Researcher: The target is a phage protein: MVKIKREVEMTLPELIEWAWKNNVEGKTFYSNVDGGFVYFDIYQTVSVEHEIDKDETFTVEIEEEITEETKIPEMLEIFQDNDGTQWFGNSIEQVKDDFSKEFWLKDGDTMTLIWKDGELVGDE

The starting nanobody is: QVQLQESGGGLVQAGGSLRLSCAASGSSISGARAGWYRQAPGKQREFVAISKGSLTAYAGSVKGRFTISRDNAKNTVYLQMNSLEPEDTAVYYCNVLRDRVFYWGQGTQVTVSA

This is the structural model for those sequences.
Amino acid sequence: MVKIKREVEMTLPELIEWAWKNNVEGKTFYSNVDGGFVYFDIYQTVSVEHEIDKDETFTVEIEEEITEETKIPEMLEIFQDNDGTQWFGNSIEQVKDDFSKEFWLKDGDTMTLIWKDGELVGDE
Amino acid sequence: QVQLQESGGGLVQAGGSLRLSCAASGSSISGARAGWYRQAPGKQREFVAISKGSLTAYAGSVKGRFTISRDNAKNTVYLQMNSLEPEDTAVYYCNVLRDRVFYWGQGTQVTVSA
Repeated sequence: MVKIKREVEMTLPELIEWAWKNNVEGKTFYSNVDGGFVYFDIYQTVSVEHEIDKDETFTVEIEEEITEETKIPEMLEIFQDNDGTQWFGNSIEQVKDDFSKEFWLKDGDTMTLIWKDGELVGDE
Repeated sequence: QVQLQESGGGLVQAGGSLRLSCAASGSSISGARAGWYRQAPGKQREFVAISKGSLTAYAGSVKGRFTISRDNAKNTVYLQMNSLEPEDTAVYYCNVLRDRVFYWGQGTQVTVSA
């Protein structure tokens, strides 16, 4: 399944739970409002520096599986005649029609095929 | 079957405006995918604008200057072109997707002088 990256704001408890669940190692997260930070070492042990209020947040980049309803910042639609167009902030469900052949995720210079001939890529 | 007729092209000075029309006949284009493409001499045809339901999309070079719209009562698609530049000179084609068939008009010439 193809995944898209997006930023999520997490409180300290959410960050710790997410980081341990995802086996985060050797990484530091900085508070969005203060100089406080959270460090996860190579053993996944967490250290918290400076006072962090319960409602302070940390911006975390996460990956989500793409569905036809996922809104995509930049997407290329290829038509059955191999012409195409770009869509910004739309989902495949919003855009697809009977002439749609492929949809590609555009991320900078990288293009990843995500939908072809009516199906998400990687469906088993 | 859908038949498409473009009009509204012509010669205009840089900075000017034109409104292209694409009148459809044969079938209603309500709910159909409609768009505008253009082709300058010696170049490949390129995407300009598309309308599908409430969604619109534009080529980066025309975003903010061109607006696609439609009037379902007149069965017509429009391209409002503002702040025209010499680089916008091309034959402009409308197209419509209906019943899995992609229909094209014959094109209308737009020429933008410096």

Modeller: Every structure and binding outcome here comes from computation, not experiment.

Researcher: Numbering each chain sequentially, the first round makes Leu55Val in the binder's CDR2, where leucine rests against target Trp87, Gln94 and Val95. Is it a stronger or weaker candidate?

Modeller: Weaker, the prediction suggests, so the starting design remains the running best. No reliable pose emerges; valine may be too short to span that patch.

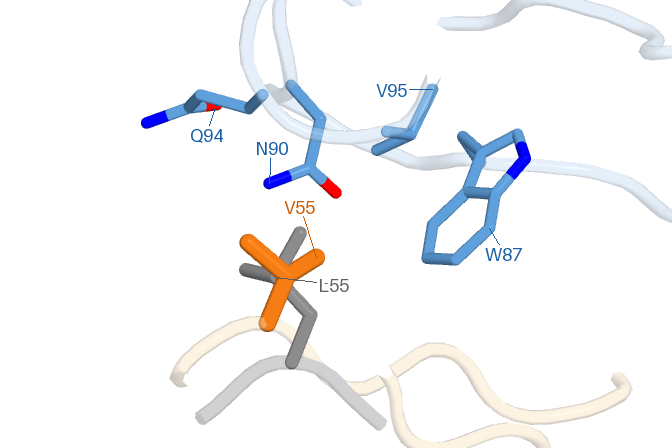
Leu55Val by target Trp87, Asn90, Gln94 and Val95, with the old side chain gray, the new orange and the target blue. In every panel, a dashed line is a polar contact in that particular model; the text counts only contacts that most of the models share.

Researcher: Thr56Trp replaces a CDR2 threonine that grazes target Trp87. Is binding worse?

Modeller: Yes, it is predicted to be worse. The binder's placement becomes uncertain, perhaps because the bulky ring is hard to accommodate.

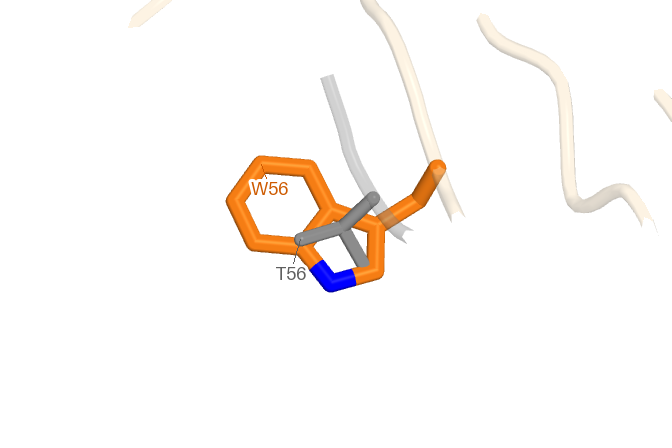
Thr56Trp, with no target residue near enough to draw.

Researcher: Leu55Ile returns to the leucine against target Trp87, Gln94 and Val95. Is it beneficial?

Modeller: No, it is modelled as detrimental, with no dependable pose. Isoleucine matches leucine in size, so shape probably matters: like valine, it branches next to the backbone.

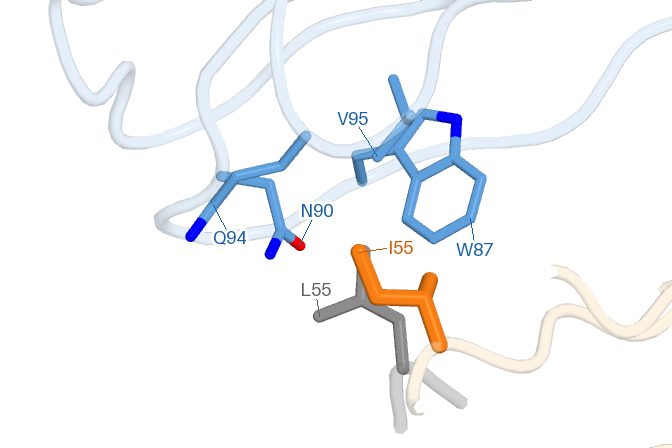
Leu55Ile by target Trp87, Asn90, Gln94 and Val95.

Researcher: What is the net effect of Ala57Asp, at a CDR2 alanine lying against target Trp87?

Modeller: A predicted loss in binding, with the new contacts unresolved. A larger, charged group may be costly to bury beside that ring.

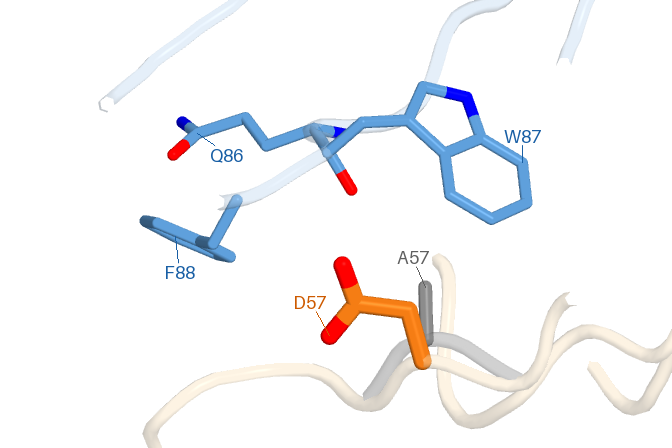
Ala57Asp, overlaid on the earlier pose, by target Gln86, Trp87 and Phe88.

Researcher: This round combines Lys52Arg, Leu55Ile, Thr56Val and Ala57Asn in CDR2. The lysine forms a salt bridge with target Asp97 and a hydrogen bond to target Val95's backbone; the other three touch target Trp87. Stronger or weaker?

Modeller: Weaker, as computed, and without a trustworthy pose. Leu55Ile hurts alone and may contribute, but the effects cannot be separated.

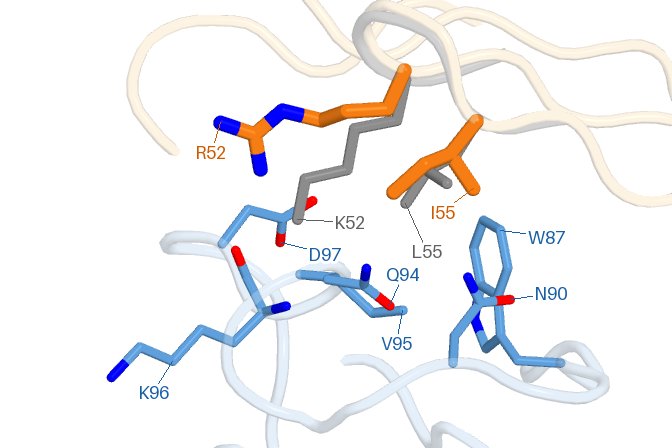
Lys52Arg and Leu55Ile, overlaid on the earlier pose, by target Trp87, Gln94, Val95 and Asp97.

Researcher: Lys52Asp reverses the charge facing target Asp97. Does it bind worse than the running best?

Modeller: Yes, worse binding is expected. No clear pose forms, plausibly because a salt bridge gives way to repulsion between two acids.

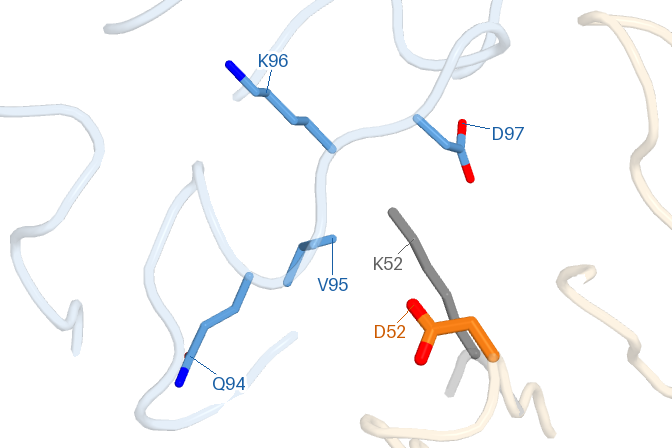
Lys52Asp, overlaid on the earlier pose, by target Gln94 through Asp97.

Researcher: Arg33Asn alters a CDR1 arginine that brushes target Phe79 and Asp97. Does that help?

Modeller: No, it is predicted to hurt, leaving the placement unsettled. Such light contacts hardly explain this, though the positive charge may suit an acidic surface.

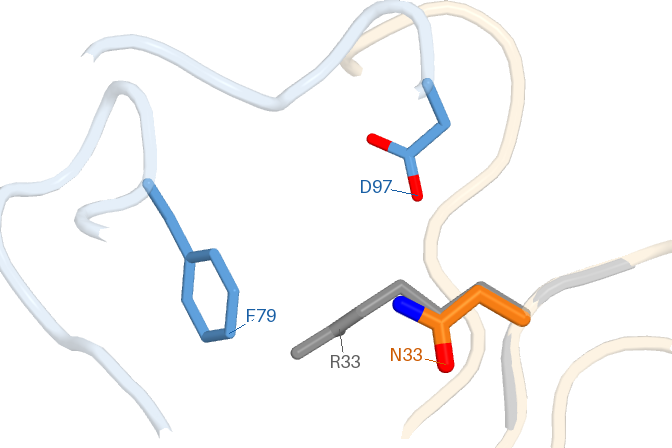
Arg33Asn, overlaid on the earlier pose, by target Phe79 and Asp97.

Researcher: What is the net effect of Ala57Pro, at the alanine touching target Trp87?

Modeller: A computed loss, with no convincing pose. Proline adds bulk and constrains the backbone, and either could spoil a close fit.

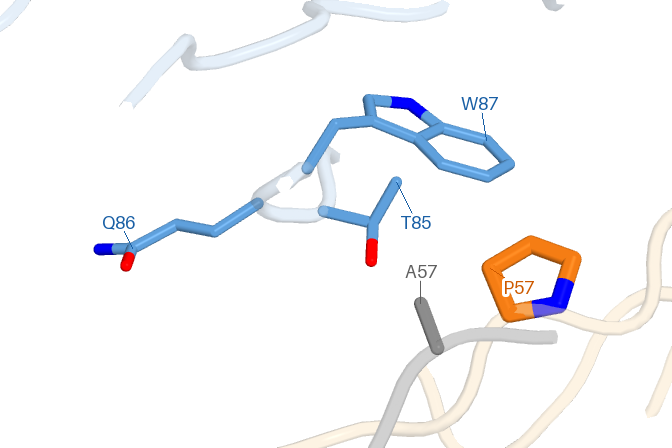
Ala57Pro by target Thr85, Gln86 and Trp87.

Researcher: Would Ala57Val, at that same contact with target Trp87, be stronger or weaker?

Modeller: Weaker, by prediction. Its contacts cannot be assigned, but since a hydrophobic replacement also loses, space may be the limit.

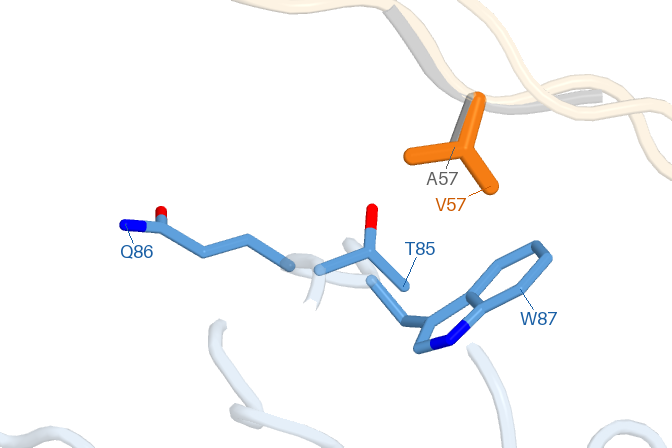
Ala57Val, overlaid on the earlier pose, by target Thr85, Gln86 and Trp87.

Researcher: Lys52Gln replaces the lysine bonded to target Val95 and Asp97. Is the binder worse?

Modeller: Yes, it is modelled as worse, and its pose is doubtful. Glutamine can donate hydrogen bonds but cannot form a salt bridge, so the charge probably matters.

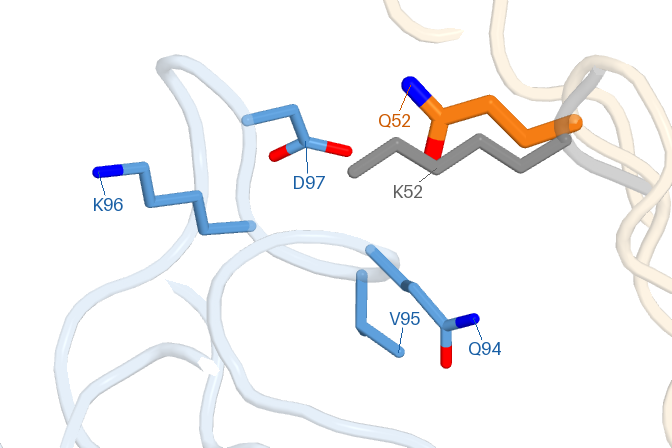
Lys52Gln, overlaid on the earlier pose, by target Gln94 through Asp97.

Researcher: This round combines Ala32Asn, Ala57Ser, Leu97Ile and Arg100Asn. In the binder, CDR1's Ala32 has no stable contact and Ala57 meets target Trp87. In CDR3, Leu97 lies against target Asp97 and Phe99, while Arg100 forms a salt bridge with target Asp98. Is the set beneficial?

Modeller: Yes, the predicted benefit is large, and this becomes the running best. Binder Ser57 keeps the target Trp87 contact and adds a hydrogen bond to target Gln86's backbone. Ile97 nestles against target Phe79 and Phe99, Asn100 only skims target Asp98 and Phe99, and Asn32 makes no lasting contact.

Elsewhere, binder Arg33 gains a salt bridge with target Glu77 and a hydrogen bond to target Val95's backbone, and framework Tyr37 bonds to target Gly84's backbone. A small hydroxyl and better contact with the aromatic rings may seat the binder more snugly, but no single mutation can take the credit.

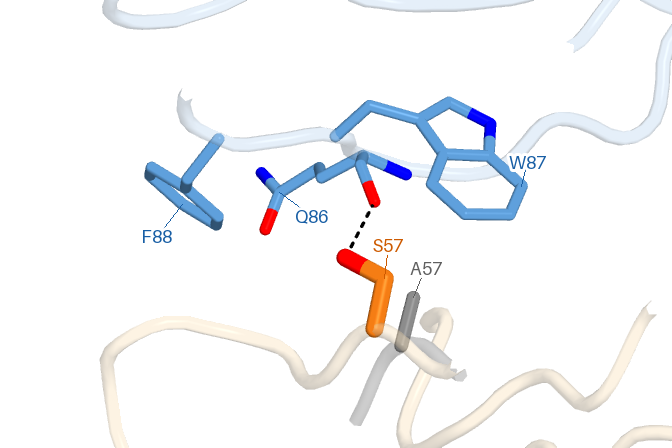
Ala57Ser by target Gln86, Trp87 and Phe88.

Researcher: Building on that design, Ile97Val trims the side chain against target Phe79 and Phe99. What is the net effect?

Modeller: A large predicted loss. Valine keeps only target Phe99, and the pose shifts. Binder Phe47 and Ile50 now meet target Phe79, while the newly gained bonds from binder Arg33 and Tyr37 disappear. Isoleucine's extra carbon seems to help hold the whole interface in position.

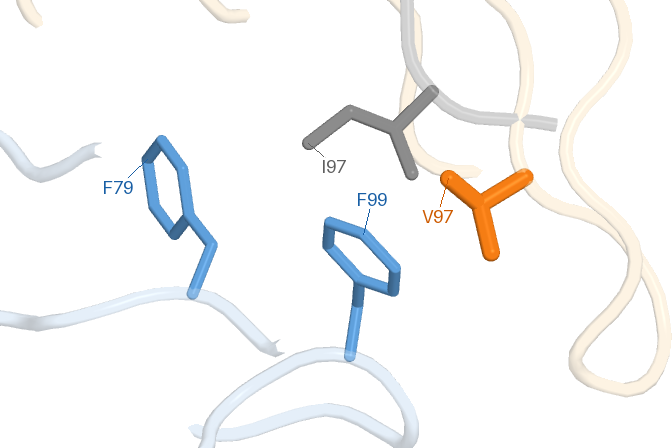
Ile97Val by target Phe79 and Phe99.

Researcher: Ser57Thr changes the serine that bonds to target Gln86 and touches target Trp87. Stronger or weaker?

Modeller: Far weaker, as modelled, with no reliable placement. The hydroxyl is retained, so the added methyl probably crowds a tight site.

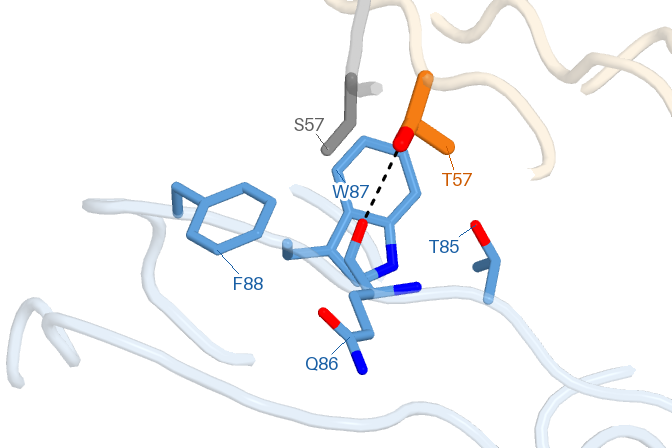
Ser57Thr by target Thr85 through Phe88.

Researcher: Lys52His replaces a lysine now bonded to the backbone of target Gln94, Val95 and Lys96 and paired with target Asp97. Is binding worse?

Modeller: Yes, far worse in the prediction, and the pose is unresolved. Shorter and mostly neutral, histidine likely lacks both the reach and the charge for that network.

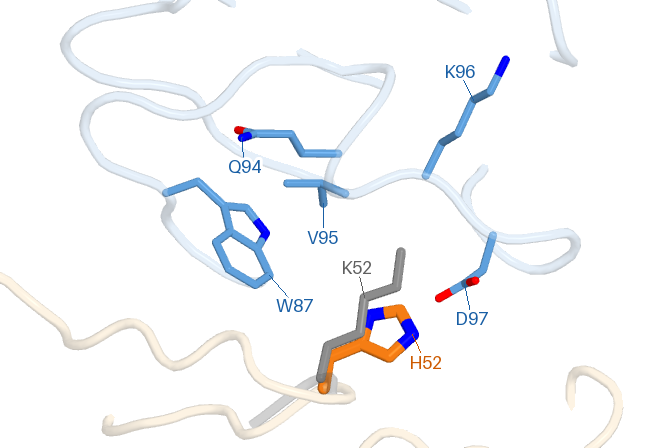
Lys52His, overlaid on the earlier pose, by target Trp87 and Gln94 through Asp97.

Researcher: Can Ser57Phe, at the serine contacting target Gln86 and Trp87, be considered beneficial?

Modeller: No, it is expected to be highly detrimental. No credible pose appears, consistent with too little room for a ring.

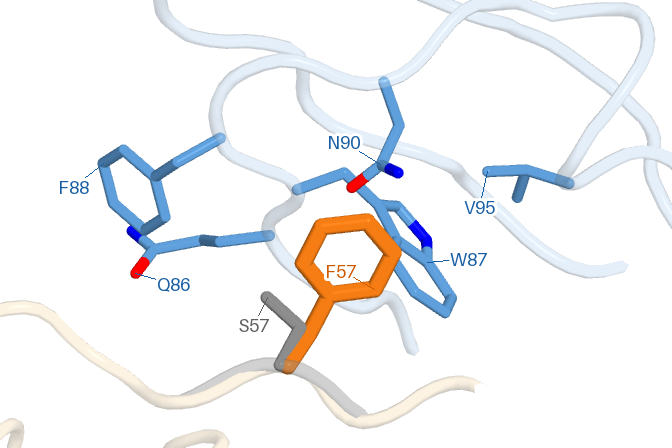
Ser57Phe, overlaid on the earlier pose, by target Gln86, Trp87 and Phe88.

Researcher: Asn100Trp replaces the CDR3 asparagine that skims target Asp98 and Phe99. What is the net effect?

Modeller: A computed loss. Tryptophan presses against both residues, but binder Arg33 loses contact with target Phe99, and binder Lys52 loses its bond to target Gln94. The added bulk may displace more useful interactions.

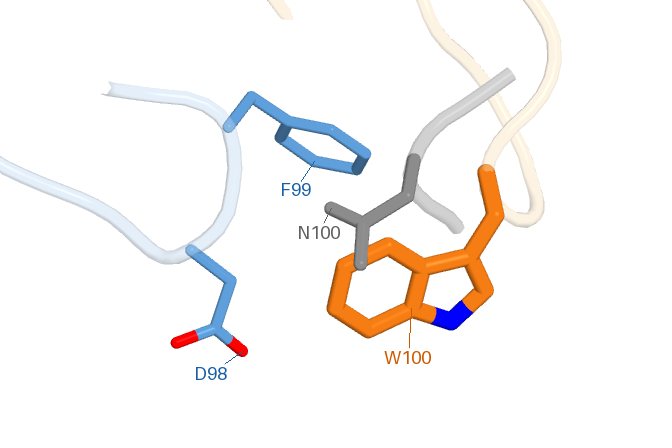
Asn100Trp by target Asp98 and Phe99.

Researcher: Arg98Lys alters a CDR3 arginine with no persistent target contact. Stronger or weaker?

Modeller: Stronger, by prediction, so it joins the running best. Lysine has no steady contact either, leaving the gain unexplained.

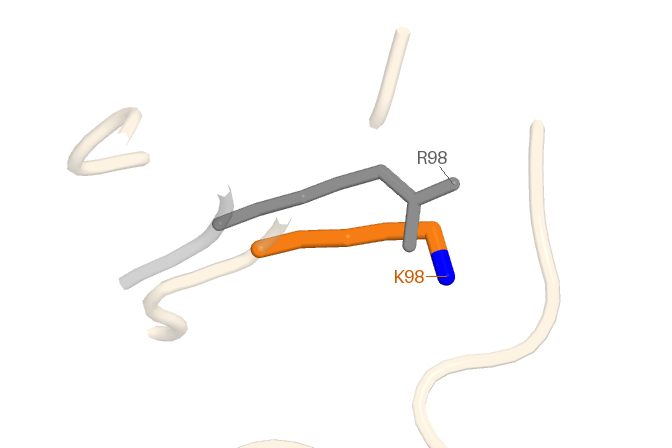
Arg98Lys, with no target residue near enough to draw.

Researcher: Tyr58Val replaces a CDR2 tyrosine that lightly touches target Gln86 and Phe88. Does it bind worse than the running best?

Modeller: No, it is predicted to bind better, and the mutation is kept. Valine grazes the same residues, so the contacts do not reveal why.

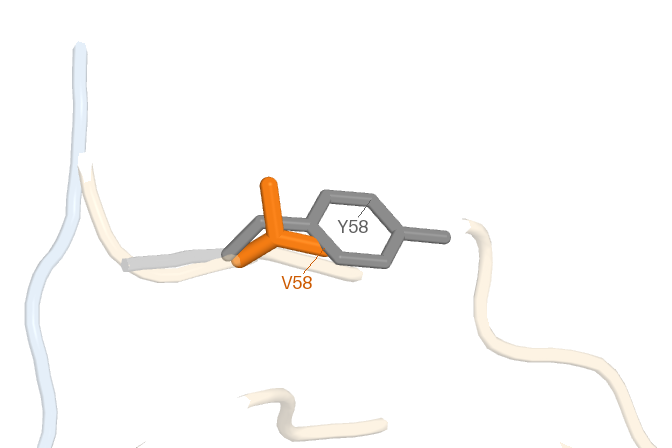
Tyr58Val, with no target residue near enough to draw.

Researcher: Which design is best overall?

Modeller: The one carrying Ala32Asn, Ala57Ser, Tyr58Val, Leu97Ile, Arg98Lys and Arg100Asn. It is predicted to bind far better than the start, with moderate confidence in its interface: QVQLQESGGGLVQAGGSLRLSCAASGSSISGNRAGWYRQAPGKQREFVAISKGSLTSVAGSVKGRFTISRDNAKNTVYLQMNSLEPEDTAVYYCNVIKDNVFYWGQGTQVTVSA

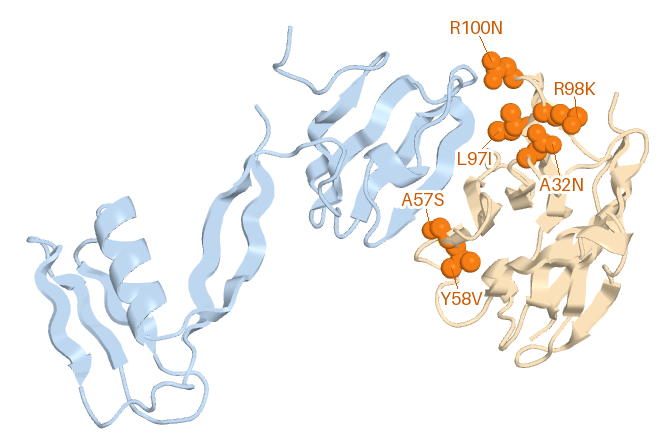
The final complex, with the target pale blue, the binder pale orange and side chains differing from the start as orange spheres.

Researcher: What does this target want from a binder?

Modeller: The predictions favor closely fitted hydrophobic side chains against its aromatic residues: binder Ile50 and Leu55 on target Trp87, and binder Ile97 and Phe102 on target Phe79 and Phe99. They favor long, positive side chains at binder positions 33 and 52, where arginine and lysine bond to the target's backbone and Asp97, with the arginine also reaching target Glu77. Binder position 57 suits a very small residue, such as a serine bonded to target Gln86's backbone. The framework contributes too, with Tyr37, Arg45, Phe47, Gly60 and Trp104 lining target Asp83 through Gln86, although no round varies them.

In the binder, the predictions argue against removing the positive charge at 33 or 52, branching next to the backbone at 55, exceeding serine's size at 57, shortening 97, or placing tryptophan at 56 or 100.